Designing a minibinder against a Comamonadaceae hydrolase

The starting design is an 81-residue minibinder that rests against a hydrolase from Comamonadaceae, mainly through one helix, the strand leading into it and an earlier strand. All structures and binding effects described here are inferred by computation, not observed in experiments.

Target sequence: MSAEVHSDPPDSRFKTMHKQHQKRILFLDFDGVLHPLRAIAGAKPPQTPAQIRAGWPQTFEHLPVLVRLLAAHENVGVVVSSSWRQFLKEAELVELLESIRPWFAGAIRHGARDEAIREYVREHSIEDFAVLDDVANFFPGSWPQLILCNRALGISDLAVQRRLKDWLFQD

Starting design: MKKVRKYRAVITANGKIYRVYIAKIGDKLKIKIDPDDFVQSYIEKIEVYDEKTGKLLKTLEVKGWLSEDAALKLVFDALGL

The two are predicted to dock like this:
């Protein structure tokens, strides 16, 4: 390989190495990925992004880590796989995830997570994707695309960050 | 033929009881929550049962709001899943 990093700009021949110019999708879970699992203190369930931020100031505490990793990768779409889509409309999800708005690409349908991701991939002809999730048992068989998080650390785990960087910088 | 293992939990949320049924078929989980209107909720507690004996194995006193994913993940942790 040019096992070492190349700084030269690609030429027309190098274009065949970039034939993976199909959409690249990161399927993104929230609980145990963008923040550790914890009970949220408060007497009333939140109904809006503003109420969520006021009642759970640690919500998405690791989101800046994801933003930093995505910063150079404008060709990546983020598709929400979290159950949070069940109680927040897409616009509300984008409001909470404002810092990744440039990458936001939608959400999967309801249902078994592995099946819903596979359906999204098929319907949108996605050839290159990764999954950030903390539940291995949602992904039966071999899922080389799964970047499994320790739900106590989520994406703050340096091993997870390295694995995601490897995918992001993959030609 | 895949091996099937079954697990049971109960989530008490805002005074309402949600029964969680989990079947592990090979390495895949299938989950049913009854009634089927469980979403994010203030969770009072989660109780995990031995499916065969019906005996209460563990109680988690949550007393806080959780998303459906987060609540289920606490159930999974208590079950070793």
């Amino acid at each position: 390989m040019s096992a070492e990093v190349h700084s030269d700009p690609p030429d027309s021949r190098f274009k065949t190495m970039h034939k993976q110019h199909q959409k690249r999708i990161l399927f993104l879970d929230f609980d145990g990925v963008l923040h550790p699992l914890r009970a949220i203190a408060g007497a009333k369930p939140p109904q809006t992004p503003a109420q969520i931020r006021a009642g759970w100031p640690q919500t998405f505490e690791h989101l800046p880590v994801l933003v930093r990793l995505l910063a150079a990768h404008e060709n990546v779409g983020v598709v929400v796989s979290s159950s949070w889509r069940q109680f927040l409309k897409e616009a509300e999800l984008v409001e909470l995830l404002e810092s990744i708005r440039p990458w936001f690409a939608g959400a999967i349908r309801h249902g078994a997570r592995d099946e819903a991701i596979r359906e999204y991939v098929r319907e949108h002809s996605i050839e290159d994707f990764a999954v950030l999730d903390d539940v291995a048992n949602f992904f039966p068989g071999s899922w080389p695309q799964l970047i499994l998080c320790n739900r106590a650390l989520g994406i703050s785990d340096l091993a997870v960050q390295r694995r995601l960087k490897d995918w992001l910088f993959q030609d | 033929m895949k091996k099937v293992r079954k697990y049971r939990a109960v989530i008490t949320a805002n005074g309402k009881i949600y029964r969680v049924y989990i079947a592990k078929i090979g390495d895949k989980l299938k989950i049913k929550i009854d009634p089927d209107d469980f979403v994010q909720s203030y969770i009072e507690k989660i109780e995990v049962y031995d499916e065969k004996t019906g005996k209460l194995l563990k109680t988690l006193e949550v007393k806080g709001w959780l998303s459906e994913d987060a609540a289920l993940k606490l159930v999974f942790d208590a079950l070793g899943l």

The binder's helix faces a charged patch. Its Asp69 hydrogen-bonds to target Ser83 and forms a salt bridge with target Arg113, its Lys73 pairs with target Asp29 and Asp134, and its Asp77 pairs with target Arg151. Binder Phe76 lies on target Val135 and Phe138. Just before the helix, binder Ser67 hydrogen-bonds to target Asp31, while binder Trp65 makes a backbone hydrogen bond with target Ile40 and packs on target Pro45 and Pro46. Nearby, binder Gln40 rests on target Phe87. On another side, binder residues 27 to 29 meet target Asn137 and Pro140, with binder Lys28 reaching target Asp114 and Glu115.

Each variant is built on the current lead, initially the starting design, and compared with it. Changes always refer to the binder.

1. K28F/F38Y/Y42S/E68F ranks lower than the starting design, which remains the lead. Phe28, on a strand, still packs on target Pro140 but cannot form the lysine's salt bridges with target Asp114 and Glu115. In the helix, Phe68 gives up the glutamate's hydrogen bond to target Gln86 and only grazes the surface. Ser42 gains a hydrogen bond to the backbone of target Ala43, and position 38 has no consistent contact either way. Trading polar contacts for aromatic rings that add little packing may be the cost, but no single change can be blamed.

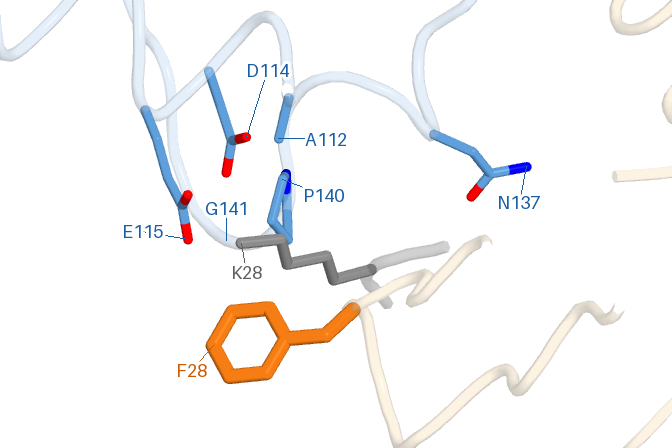
K28F near target Asp114, Glu115 and Pro140, with the old side chain in gray, the new one in orange and target residues in blue. Throughout, dashed lines are the polar contacts of just the one model drawn; a bond that most other predictions lack is treated as absent in the text.

2. Q40L is expected to be a much stronger binder and becomes the current lead. At this strand position, glutamine rested on target Phe87, whereas leucine packs on both Phe87 and target Pro46. These nonpolar rings offer an amide little to bond with, so a hydrocarbon side chain plausibly suits them better. Binder Trp65 also gains a hydrogen bond to the backbone of target Gly42, and the backbone of binder Leu81 gains one to target Arg151. The improvement comes despite lost hydrogen bonds from binder Ser67, Glu68 and Asp69.

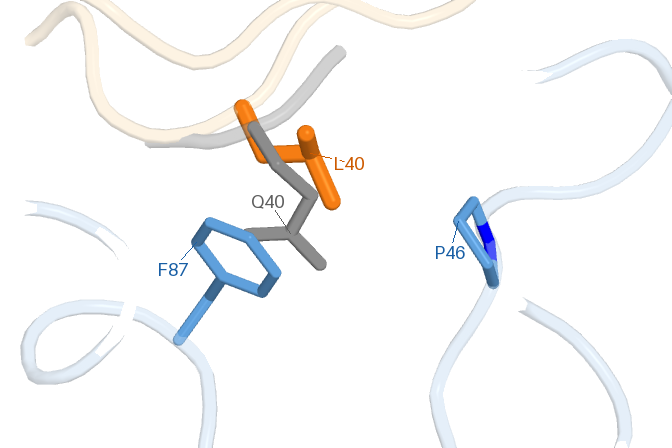
Q40L beside target Pro46 and Phe87.

3. With K28T/L29Y/V39S/W65F, predicted affinity is far lower, and the lead stays. Phe65 keeps the backbone pairing with target Ile40 and still lies along that loop, but it loses the tryptophan's packing on target Pro46 and its hydrogen bonds to the backbone of target Gly42 and Lys44. Phenylalanine is smaller and has no ring NH to donate. In a binder loop, Ser39 scarcely reaches target Gln86 and Phe87, where valine packed. Thr28 and Tyr29 sit on target Pro140 and Asn137, respectively. Binder Leu40 also leaves target Pro46, so weaker packing in this area is a possible cause.

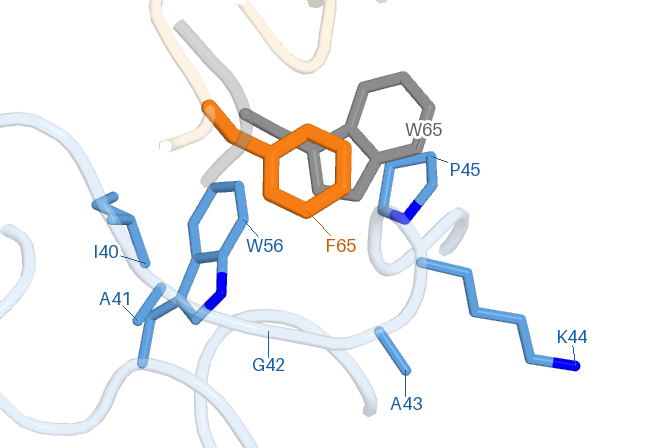
W65F along the target loop from Ile40 to Pro45.

4. W65K/L66M/D69S/F76V ranks far lower and is dropped. No reliable bound arrangement emerges, so only the old contacts can be described. Trp65 and Leu66 covered the target loop around Ala39 and Ile40, Asp69 engaged target Ser83 and Arg113, and Phe76 lay on target Val135. Removing large rings and a charge together probably strips too much from the interface.

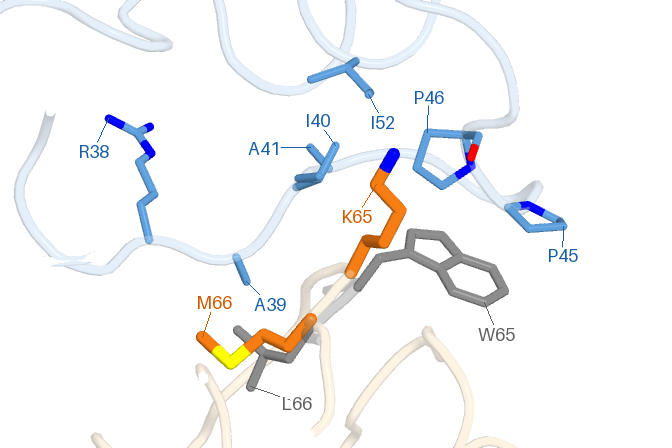
W65K and L66M, laid onto the lead's pose, near target Ala39, Ile40, Pro45 and Pro46.

5. L29K/E68D/F76S/D77F is expected to hurt greatly, and none of it is kept. Again the binder has no dependable placement. In the lead, Leu29 packs on target Asn137 and Glu68 only brushes target Gln86. Further along the helix, Ser76 would offer target Val135 little nonpolar surface, and Phe77 could not replace the aspartate's salt bridge with target Arg151. Either loss could contribute.

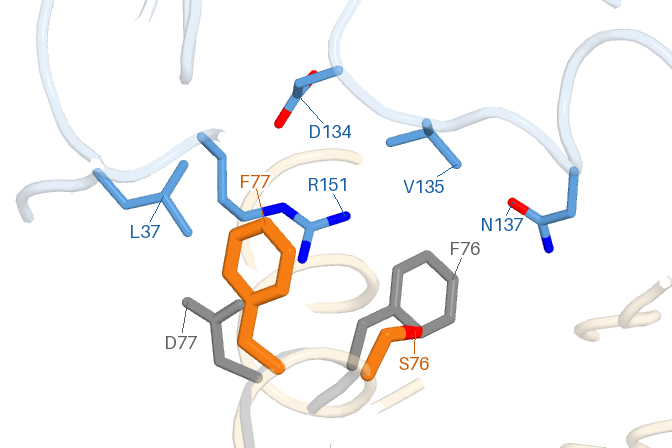
D77F and F76S, laid onto the lead's pose, near target Val135 and Arg151.

6. For L29M/V39Y, predicted affinity is higher, and this variant takes over as the current lead. Met29 packs on target Asn137 as leucine did. Tyr39 packs on target Gln86 but gives up valine's contact with target Phe87. The gains appear elsewhere: binder Asp27 hydrogen-bonds to the backbone of target Gly141, binder Ile31 packs on target Phe138, and binder Ser67 recovers its bond to target Asp31, although the Leu81 bond is lost. The pair may let the binder settle more closely, but their separate effects are unknown.

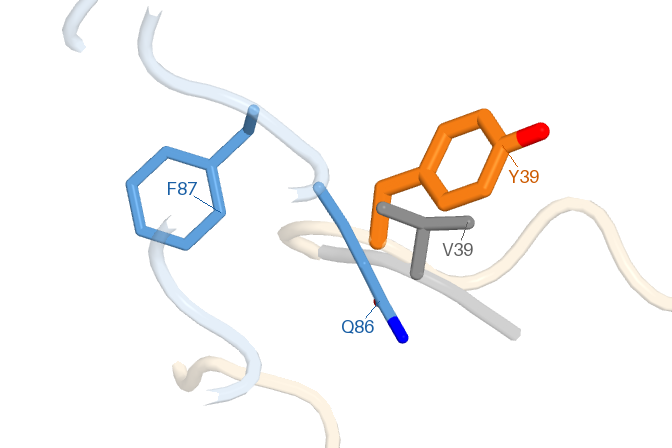
V39Y beside target Gln86 and Phe87.

7. K24P/D27S/I31F/D69S is expected to be a far weaker binder, so the lead is unchanged. Ser69 hydrogen-bonds to target Ser83 and Arg113 and escapes the aspartate's close approach to acidic target Asp29 and Asp31, but it cannot form the salt bridge with Arg113. Ser27 loses the loop's contacts with target Pro140 and Gly141, while Phe31 stays on target Phe138. Pro24 replaces a lysine that was barely at the interface, though proline lacks a backbone NH and may disturb its strand. Binder Ser67 also loses target Asp31. Any relief of charge repulsion seems outweighed by the rest.

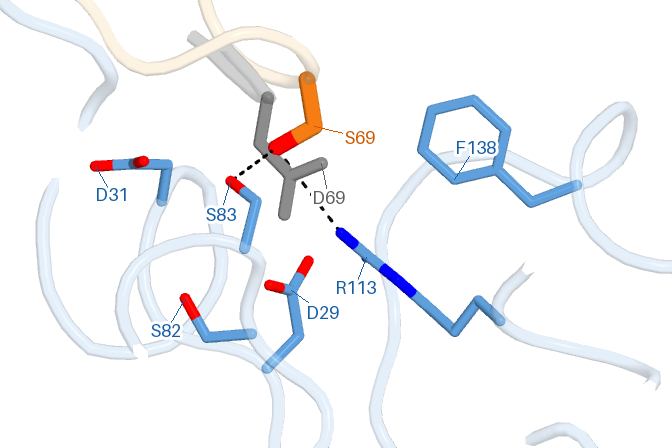
D69S among target Asp29, Asp31, Ser83 and Arg113.

8. M29L/Y39K/L40F/E68L ranks far below the current lead and is set aside. Lys39 and Leu68 hardly reach target Gln86, which the tyrosine packed on and the glutamate hydrogen-bonded to. Binder Ile31 also loses target Phe138. On the other hand, Leu29 gains a backbone pairing with target Asn137, and Phe40 adds target Ile40 to the leucine's contacts. Losing the hold on Gln86 may matter, as may the extra bulk at position 40.

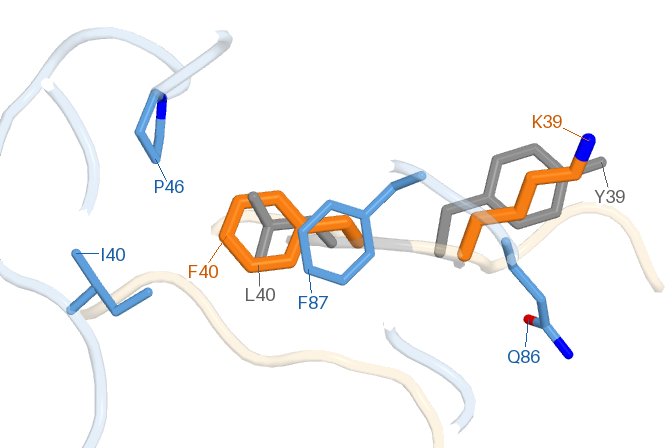
L40F and Y39K near target Ile40, Pro46, Gln86 and Phe87.

9. K28W is expected to make little difference, and lysine stays. Tryptophan keeps the packing on target Pro140 and forfeits the salt bridge with target Asp114, while the backbone of binder Asp27 gains a hydrogen bond to target Asn137. The salt bridge therefore looks dispensable or readily offset. This also cautions against blaming position 28 for the result of variant 1.

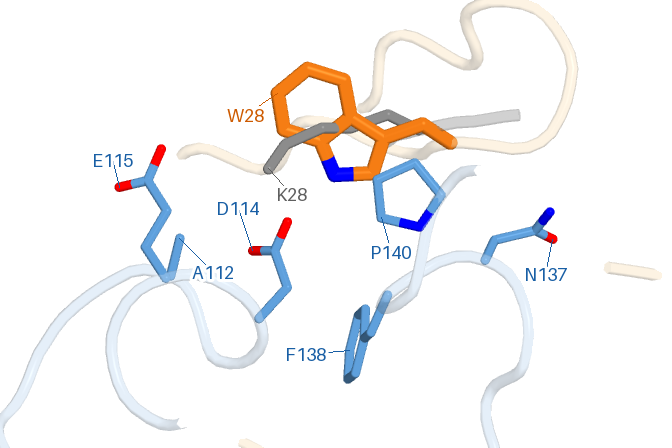
K28W near target Asp114, Asn137 and Pro140.

10. R19P/K28R/I31V/I43V is expected to help and is carried forward as the current lead. Arg28 makes the same contacts as lysine, with target Asp114 and Pro140. The shorter Val31 draws back from target Phe138, and strand positions 19 and 43 have no regular contact with the target before or after. Binder Glu68 now packs on target Gln86. These contacts do not readily explain the gain, which might come from the binder's own fold.

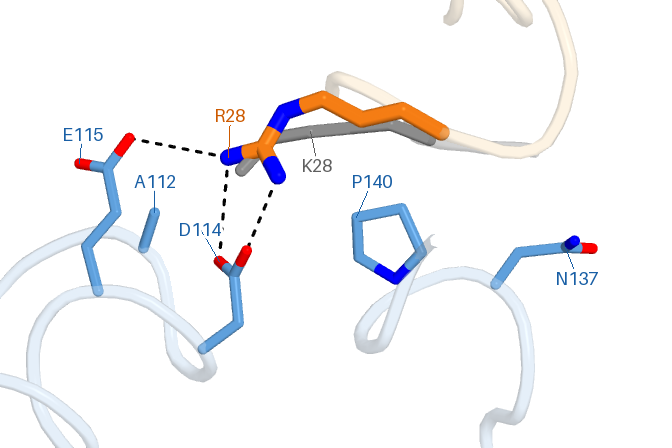
K28R near target Asp114, Glu115 and Pro140.

11. With K73T alone, predicted affinity is lower, so lysine is retained. From the helix, Lys73 forms salt bridges with target Asp29 and Asp134, hydrogen-bonds to the backbone of target Asp31 and packs on target Val135. Threonine loses all of these, keeping only the packing on target Leu37 and Arg151. Binder Met29 also loses a backbone pairing that the lead makes with target Asn137. A short, neutral side chain apparently cannot satisfy this acidic cluster, even though it avoids the like charge of target Arg113.

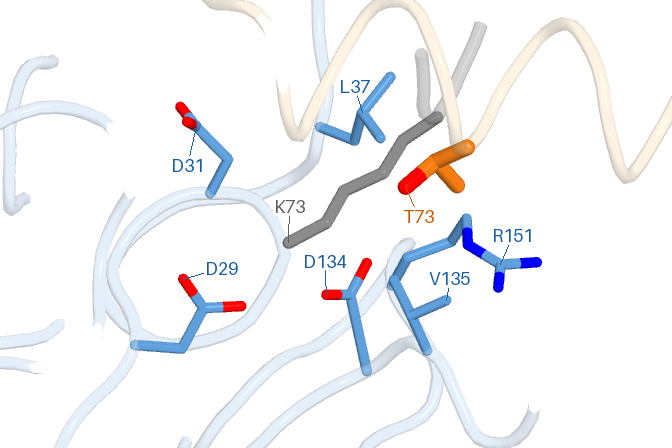
K73T near target Asp29, Asp31, Leu37 and Asp134.

12. G64K is expected to hurt severely and is not adopted. The variant has no trustworthy binding pose, although Gly64 only skims target Ala39 and Ile40, so lost contacts cannot account for the result. The glycine directly precedes binder Trp65 in its strand. It may leave room for the target loop to approach, or permit a backbone shape that lysine disfavors.

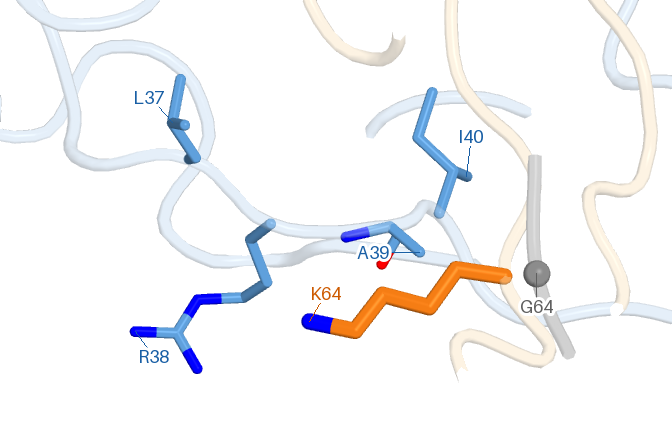
G64K, laid onto the lead's pose, beside target Leu37, Arg38, Ala39 and Ile40.

13. R28Y/E68R/K73R/D77N ranks much lower, leaving the lead in place. Arg73 keeps the positive charge and the salt bridge with target Asp134 but misses target Asp29 and the backbone of target Asp31. Its broad, flat end may fit less well than lysine's compact amine. Neutral Asn77 loses target Arg151, and Arg68 makes only glancing contact with target Gln86. Tyr28 stays on target Pro140 without the salt bridge, a loss that variant 9 tolerated. The helix changes are thus the likelier cause, though they cannot be separated.

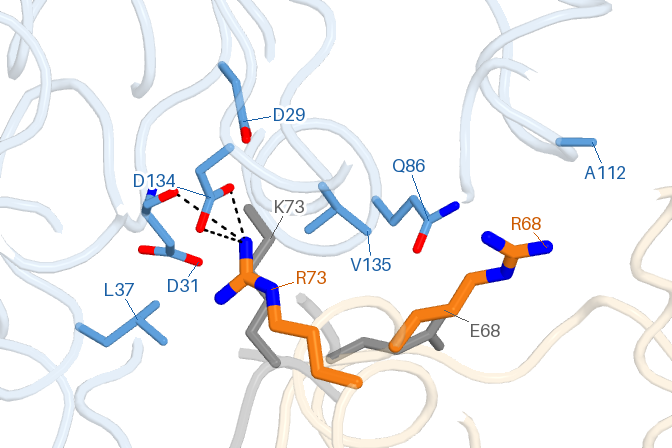
K73R and E68R near target Asp29, Asp31, Gln86 and Asp134.

14. S67K gives a far lower predicted affinity, and serine stays. Just before the helix, Ser67 hydrogen-bonds to target Asp31 and packs on target Trp84 and Phe87. Lysine keeps only Phe87 and forms no salt bridge with the aspartate. Its binder neighbors suffer too: Glu68 leaves target Gln86, and Asp69 loses its backbone hydrogen bond to target Ser83. The site seems too tight for a long side chain, even one of complementary charge.

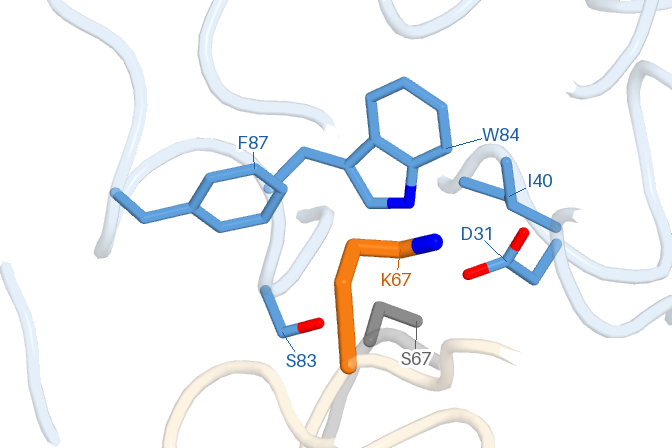
S67K among target Asp31, Ser83, Trp84 and Phe87.

15. R28K ranks about level with the current lead, which keeps its arginine. Lysine packs on target Pro140 but here makes no salt bridge with target Asp114. As in variant 9, that loss has no evident cost, and the reversal suggests that K28R alone did not produce the gain in variant 10.

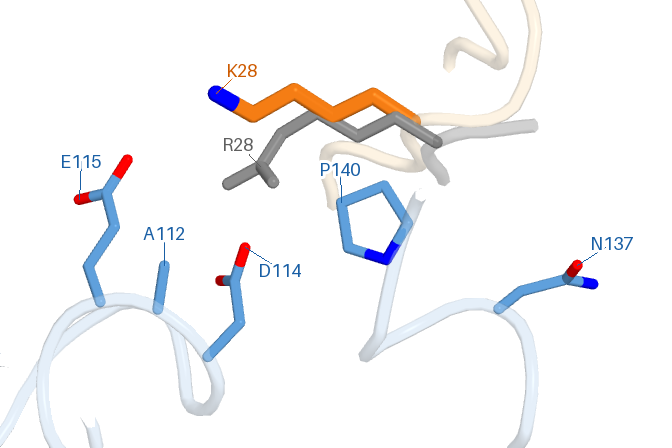
R28K near target Asp114, Glu115 and Pro140.

16. L40F is expected to be a weaker binder, so leucine remains. Phenylalanine keeps target Pro46 and Phe87 and also reaches target Ile40, but binder Ser67 loses its packing on Phe87 and binder Glu68 loses target Gln86. The larger, rigid ring may nudge the start of the helix out of place. This change may also explain part of the drop in variant 8.

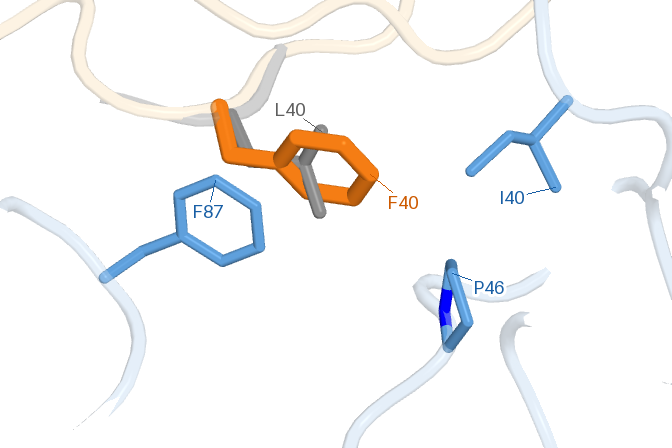
L40F beside target Ile40, Pro46 and Phe87.

The best design overall is variant 10, which differs from the start by R19P/K28R/L29M/I31V/V39Y/Q40L/I43V. It ranks far higher than the starting design, and its interface is predicted with confidence.

Final design: MKKVRKYRAVITANGKIYPVYIAKIGDRMKVKIDPDDFYLSYVEKIEVYDEKTGKLLKTLEVKGWLSEDAALKLVFDALGL

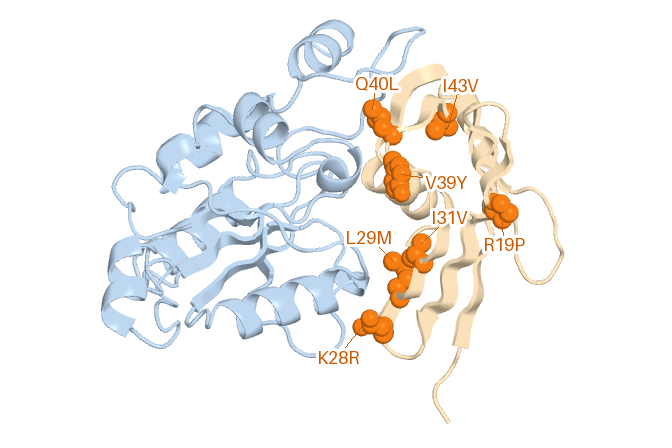
The final complex, with the target in pale blue, the binder in pale orange and the side chains that differ from the start as orange spheres.

Against this target, the predictions favor a medium-sized nonpolar side chain at binder position 40, between target Pro46 and Phe87, where leucine outranks both glutamine and phenylalanine. They favor lysine at 73 for target Asp29 and Asp134, a small hydrogen-bonding serine at 67 for target Asp31, and glycine at 64. Single changes support each of these preferences, although only lysine was tried as a replacement at 64 and 67.

The evidence elsewhere comes from combined changes and is less direct. It favors keeping binder Trp65 along the target loop from Ile40 to Pro46, Phe76 on target Val135 and Phe138, and aspartates at 69 and 77 opposite target Arg113 and Arg151. Binder Met29 on target Asn137 and Tyr39 on target Gln86 are favored as a pair, and every variant that replaces binder Glu68 ranks lower. Position 28 is forgiving, with lysine, arginine and tryptophan all packing on target Pro140 to similar predicted effect. The changes to avoid are long side chains at 64 or 67, extra bulk at 40, and substitutions that break the helix's charge pairs.